# Designing a minibinder for a PadR family transcriptional regulator

The target is a PadR family transcriptional regulator from a Gemmatimonadota bacterium.

Target sequence: MTQITALILRAISAGYQYGFDIMEACQLPSGTVYPALRRLEKAGYLASSWESTAAAQAAARPRRKIYELTTDGTTALHAAERRLAEARRLLRDLPPAPTGEA

Starting binder: GEEEEEEEEEEIEDMADDVDIEDVKKFVKDNDFSKDPKKSAKAFAKYLENFFGSERIGKKAARYFLKQWAQLGDKSAEKAVDAMEEMME

A model of the two together, with the target as the first chain:
Amino acid sequence: MTQITALILRAISAGYQYGFDIMEACQLPSGTVYPALRRLEKAGYLASSWESTAAAQAAARPRRKIYELTTDGTTALHAAERRLAEARRLLRDLPPAPTGEA
Amino acid sequence: GEEEEEEEEEEIEDMADDVDIEDVKKFVKDNDFSKDPKKSAKAFAKYLENFFGSERIGKKAARYFLKQWAQLGDKSAEKAVDAMEEMME
Repeated sequence: MTQITALILRAISAGYQYGFDIMEACQLPSGTVYPALRRLEKAGYLASSWESTAAAQAAARPRRKIYELTTDGTTALHAAERRLAEARRLLRDLPPAPTGEA
Repeated sequence: GEEEEEEEEEEIEDMADDVDIEDVKKFVKDNDFSKDPKKSAKAFAKYLENFFGSERIGKKAARYFLKQWAQLGDKSAEKAVDAMEEMME
């Protein structure tokens, strides 16, 4: 799983469920986000559905596609988060470089 | 500039699969472009602005969809493309 993919899953977990909102939350362009959403859905990490007609009508726009994590997506996100936490711990806990002092 | 315009068209193409196209088609049917093409073009651009979050991208998306349907022979879309191009100047 790439860092970009993990960031997208994290944004969706945080409640950013529309492609445009995910782009803004992740600070990533459409040419990165939308292909990643397609891949993640195809791999079974995301499921998509359409926004309700009532919500779209109230906002005077077409219905948007809504993304949600699947169980596999949640598991993959947690694994990515564990790897990040471990990397931070390893970087913080590096031993000091040997000194030349007597 | 030309690079900025190309990036915006690519953005619309990337996002198009996340738009419910049947809602867009229904909006166009409900807003008869043959009666008042300029008013209908403005309303359609606003409708898509609400989806894309940008007035400029909303106008370009409206042109994108109308051009697609005009190429398929929709005569109302042909008139609406002219009105949309005029509004975008």

All structures and binding outcomes here are computed predictions, not measurements.

## D14N and L48N

What happens when the starting binder takes D14N in helix 1 and L48N in helix 3? The design comes out ahead in the prediction and becomes the reference, the best design so far.

N14 stays against target S30 and Y34 but drops the aspartate's hydrogen bonds to S30 and the G31 backbone. Position 48 lets go of target P62. Meanwhile, binder D18 gains hydrogen bonds to target Y34 and the G19 backbone, which may outweigh those losses. Neither substitution can be credited alone.

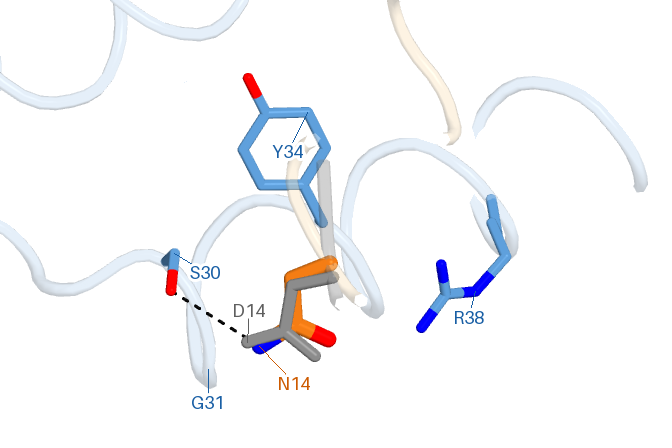
D14N beside target S30, G31, Y34 and R38, with the old side chain gray, the new one orange and target residues blue. Each close-up shows one of several predicted models, with close polar atoms joined by dashes; some don't hold up in repeat predictions, and the text doesn't count them.

## D17Y and Y47F

How does the reference respond to D17Y and Y47F? The result is expected to be a weaker binder, so neither is kept.

In helix 1, Y17 merely rests against target R38, giving up a salt bridge to it and a backbone hydrogen bond to K65. Binder D18 also loses its newly gained bonds. In helix 3, F47 preserves the tyrosine's contacts with target A60, R61 and P62, making the lost charge the likelier cause.

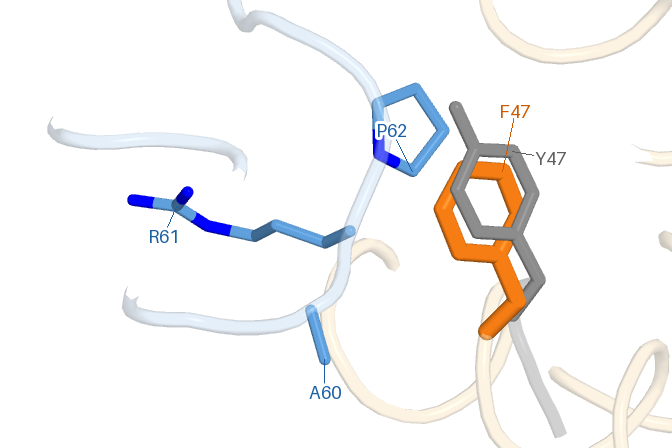
Y47F beside target A60, R61 and P62.

## E11Q and D20Q

What comes of replacing two acids with amides, E11Q and D20Q? The pair is expected to help, and this design becomes the reference.

In helix 1, Q11 settles against target S30, which the glutamate only grazed. In the loop after that helix, Q20 gives up a salt bridge to target R63 but retains their backbone hydrogen bond and its contacts with W50 and R63. Binder N14 gains a hydrogen bond to target R38. The gains near helix 1 may explain the result.

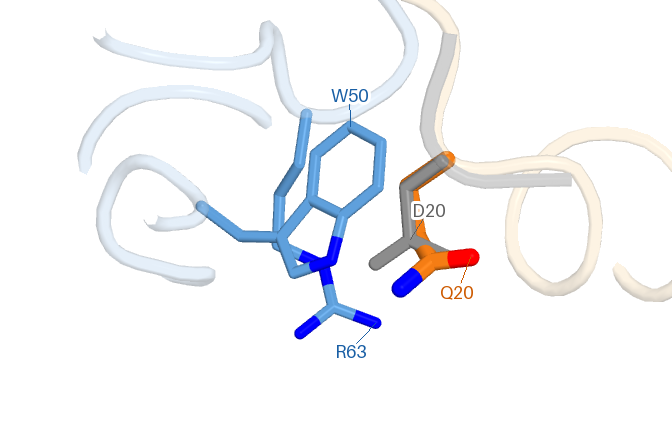
D20Q beside target W50 and R63.

## N14Y and Q20S

How do N14Y and Q20S fare together? They come out behind in the prediction and are dropped.

Y14 spreads over target S30, G31, Y34 and P35 but lacks the asparagine's hydrogen bonds to S30 and R38. S20 adds a hydrogen bond to target R63, while binder D18 loses its bonds to target G19 and Y34. The extra contact seemingly cannot repay the disturbed polar network.

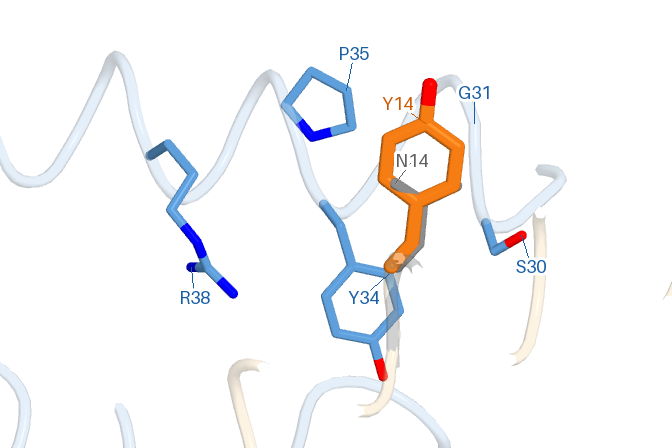
N14Y beside target S30, G31, Y34, P35 and R38.

## E8L

Does E8L, early in helix 1, make a difference? Predicted binding is about the same, and the reference stands.

Neither glutamate nor leucine makes lasting contact with the target, so the added hydrophobic surface has nothing to cover.

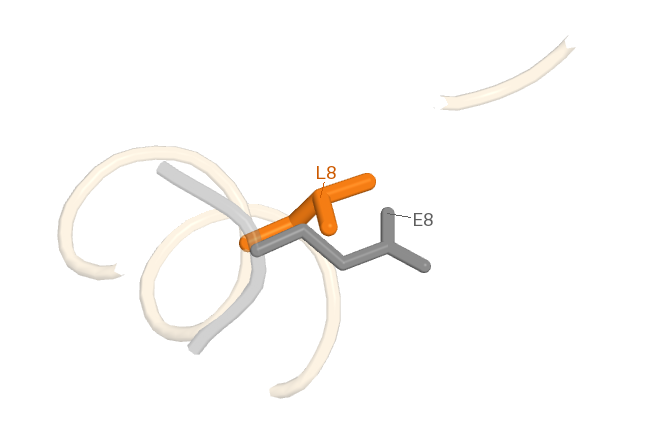
E8L, with no target residue close enough to be drawn.

## E10R and Q20S

What if Q20S is paired with E10R? This combination is expected to hurt and is set aside.

In helix 1, R10 only brushes target S30, as the glutamate did. S20 again bonds to target R63, but hydrogen bonds from binder N14 to target R38 and binder D18 to target G19 disappear. Serine is a suspect in both designs containing it, though it is never tested alone.

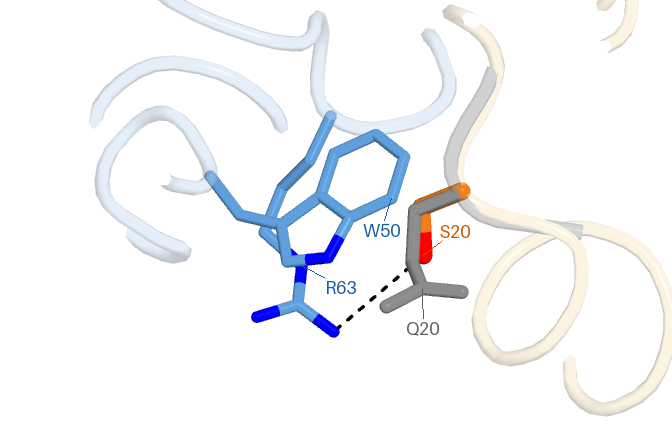
Q20S beside target W50 and R63.

## N14F and D18W

What do two aromatic rings in helix 1, N14F and D18W, do? The design is expected to be a much weaker binder and is discarded.

W18 reaches hydrophobic target residues, including M23, V33 and L37, but forfeits the aspartate's hydrogen bonds to G19, Y34 and Y67. F14 cannot bond to target S30 or R38, and binder D17 loses its salt bridge to R38. This patch appears to favor polar partners over bulk.

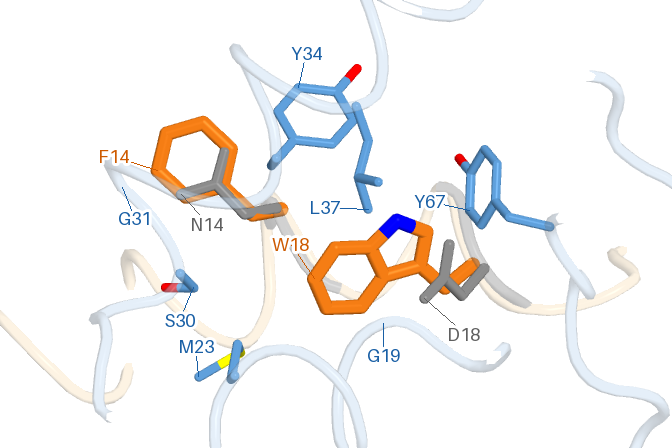
D18W and N14F among target G19, M23, S30, G31, Y34, L37 and Y67.

## Y47N and N50G

Where do Y47N and N50G, both in helix 3, leave the design? It falls far behind in the prediction, and the reference is unchanged.

The tyrosine lay along target A60, R61 and P62, whereas N47 offers only a hydrogen bond to the A60 backbone. G50 has no side chain to bond with the target's A59 and A60 backbone, and glycine can also destabilize a helix. Together they probably loosen the hold on this target loop.

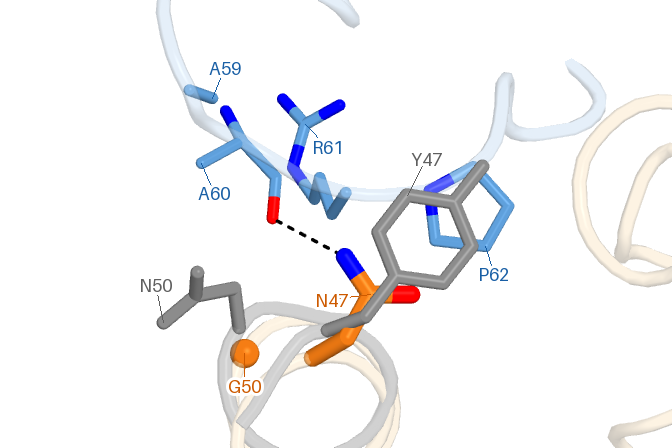
Y47N and N50G beside target A59, A60, R61 and P62.

## Q11M and M15W

What is the effect of Q11M and M15W in helix 1? They are expected to hurt considerably and are not carried forward.

M11 trades target S30 for F20, while W15 keeps F20 but loses the methionine's contact with Y34. Binder N14 and D18 lose hydrogen bonds to target R38 and Y67, respectively. Hydrophobic groups gathering around target F20 may pull the helix away from its polar partners.

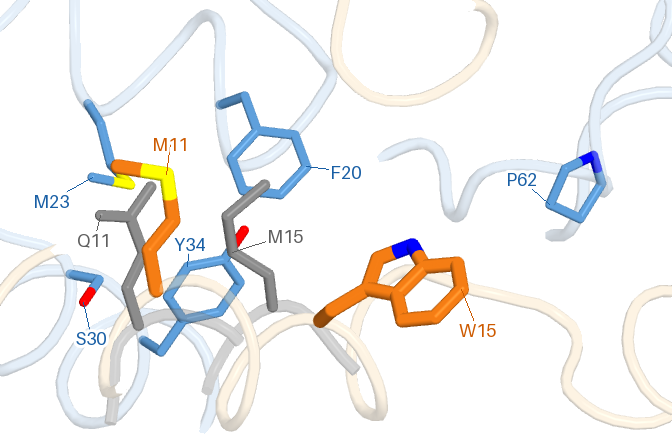
Q11M and M15W with target F20, M23, S30, Y34 and P62.

## V19A

How much does V19A, in the binder's loop, matter? This design is expected to be a far weaker binder, so valine stays.

Valine sits against target P62, whereas alanine leaves it and only skims R63. Binder N14 and D17 also lose their bonds to target R38. The branched side chain likely both covers the proline and helps position helix 1.

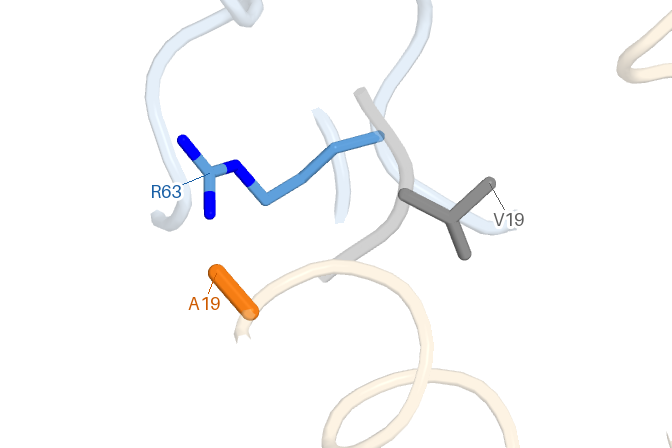
V19A near target R63, with the old binder laid onto the new pose.

## F51N

What follows from F51N in helix 3? The design comes out behind in the prediction, and phenylalanine is retained.

N51 touches the same target residues, R61, P62 and R64, but a small amide presumably covers them less well than a ring. Farther away, hydrogen bonds from binder N14 to target R38 and binder D17 to target K65 vanish.

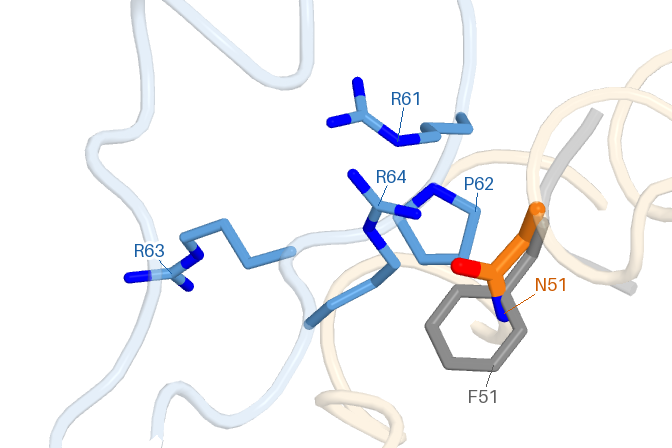
F51N beside target R61, P62, R63 and R64.

## D23Q and N50Y

How does D23Q in helix 2 combine with N50Y in helix 3? The pair lands far behind in the prediction and is dropped.

The modelled placement is too uncertain to read new contacts from. Glutamine cannot reproduce the aspartate's salt bridge to target R63, and tyrosine replaces an amide that bonded to the target's A59 and A60 backbone. Either change could be responsible.

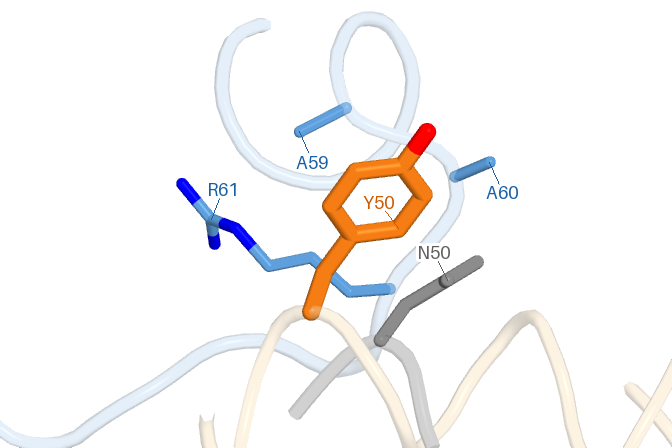
N50Y near target A59, A60 and R61.

## Q11H

What does Q11H do to helix 1? It is expected to give a stronger binder and becomes the reference.

H11 keeps the glutamine's contact with target S30, adds a hydrogen bond to it and reaches M23. Binder M15 now meets target M23 too, although binder N14 loses its S30 bond. Histidine probably suits this spot because its ring can both hydrogen-bond and lie against a methionine.

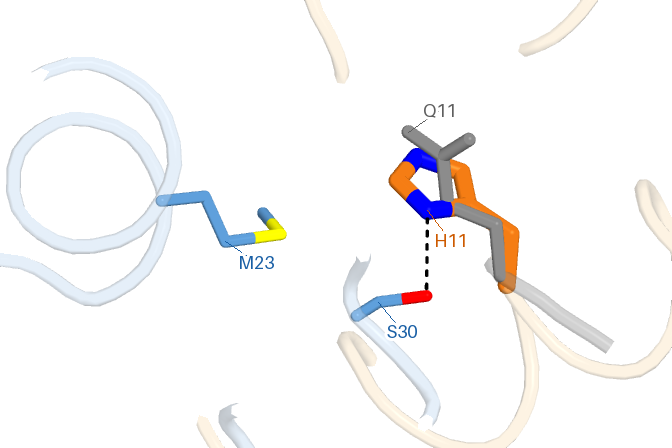
Q11H beside target M23 and S30.

## D23E

What changes when D23E lengthens the acid in helix 2? The substitution is expected to hurt badly, so aspartate remains.

E23 preserves the salt bridge and hydrogen bond to target R63 but loses contact with P62, and binder M15 parts from target M23. These modest changes do not fully explain so large a drop, but they suggest that length matters as well as charge.

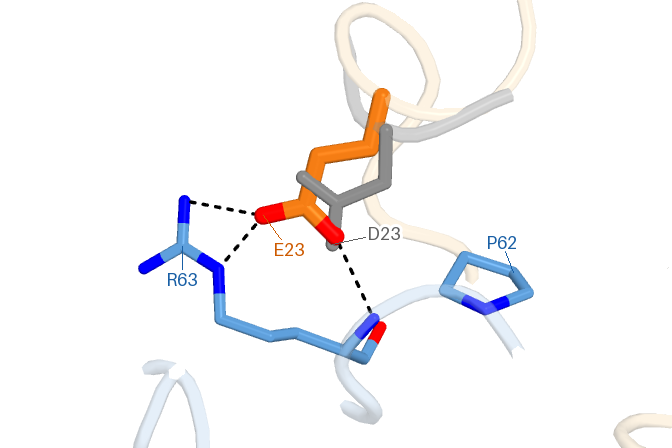
D23E beside target P62 and R63.

## N14S and Q20E

How do N14S and Q20E compare with the reference? They are expected to make a weaker binder and are not kept.

S14 still touches target S30 and Y34 but loses the hydrogen bond to R38, perhaps because it is too short. E20 matches the glutamine's contacts without forming a salt bridge to target R63. Binder D17 loses its contact with target Y34, and binder D18 its hydrogen bond to that residue.

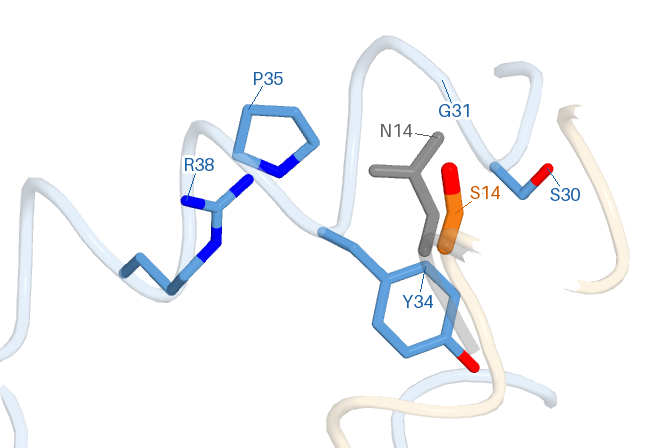
N14S beside target S30, G31, Y34, P35 and R38.

## D18N

What does swapping acid for amide in D18N do? The design finishes behind in the prediction, leaving the reference in place.

N18 keeps hydrogen bonds to target K65 and Y67 but loses those to Y34 and the G19 backbone. A carboxylate accepts hydrogen bonds through both oxygens, so it probably serves this cluster of donors better than an amide does.

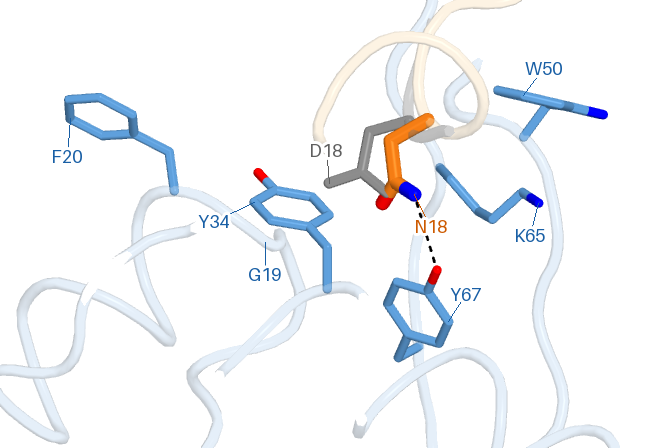
D18N among target G19, F20, Y34, W50, K65 and Y67.

## What this target wants from a binder

The best design carries E11H, D14N, D20Q and L48N relative to the start. It is expected to be a much stronger binder, with a confidently modelled interface.

Final binder: GEEEEEEEEEHIENMADDVQIEDVKKFVKDNDFSKDPKKSAKAFAKYNENFFGSERIGKKAARYFLKQWAQLGDKSAEKAVDAMEEMME

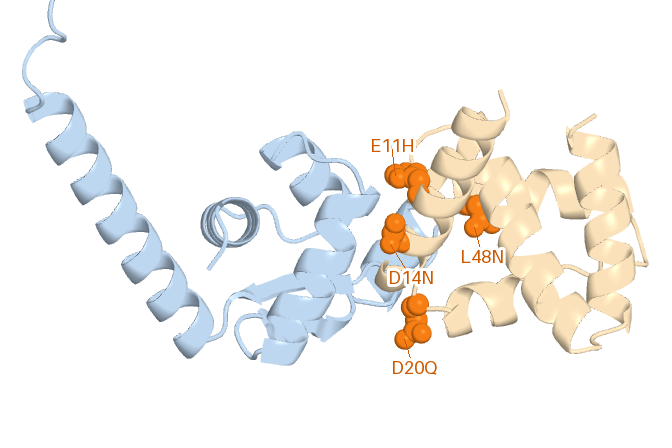
The final complex, with the target pale blue, the binder pale orange and side chains that differ from the start as orange spheres.

Along helix 1, the predictions favor well-fitted polar groups: histidine at 11 for target M23 and S30, and aspartate at 18 for target G19, Y34 and Y67. Paired substitutions also support asparagine at 14 and aspartate at 17 for target R38, and methionine at 15 against target M23 and Y34.

Around the target's A60–R64 loop, they favor binder V19 and F51 against P62 and the short acid D23 against R63. Binder Y47, N50 and Q20 also look worth keeping, though they are only changed in pairs.

The predictions discourage bulky aromatics at binder positions 14, 15, 17 and 18, and smaller side chains against the target loop. Even conservative swaps at 18 and 23 are expected to hurt.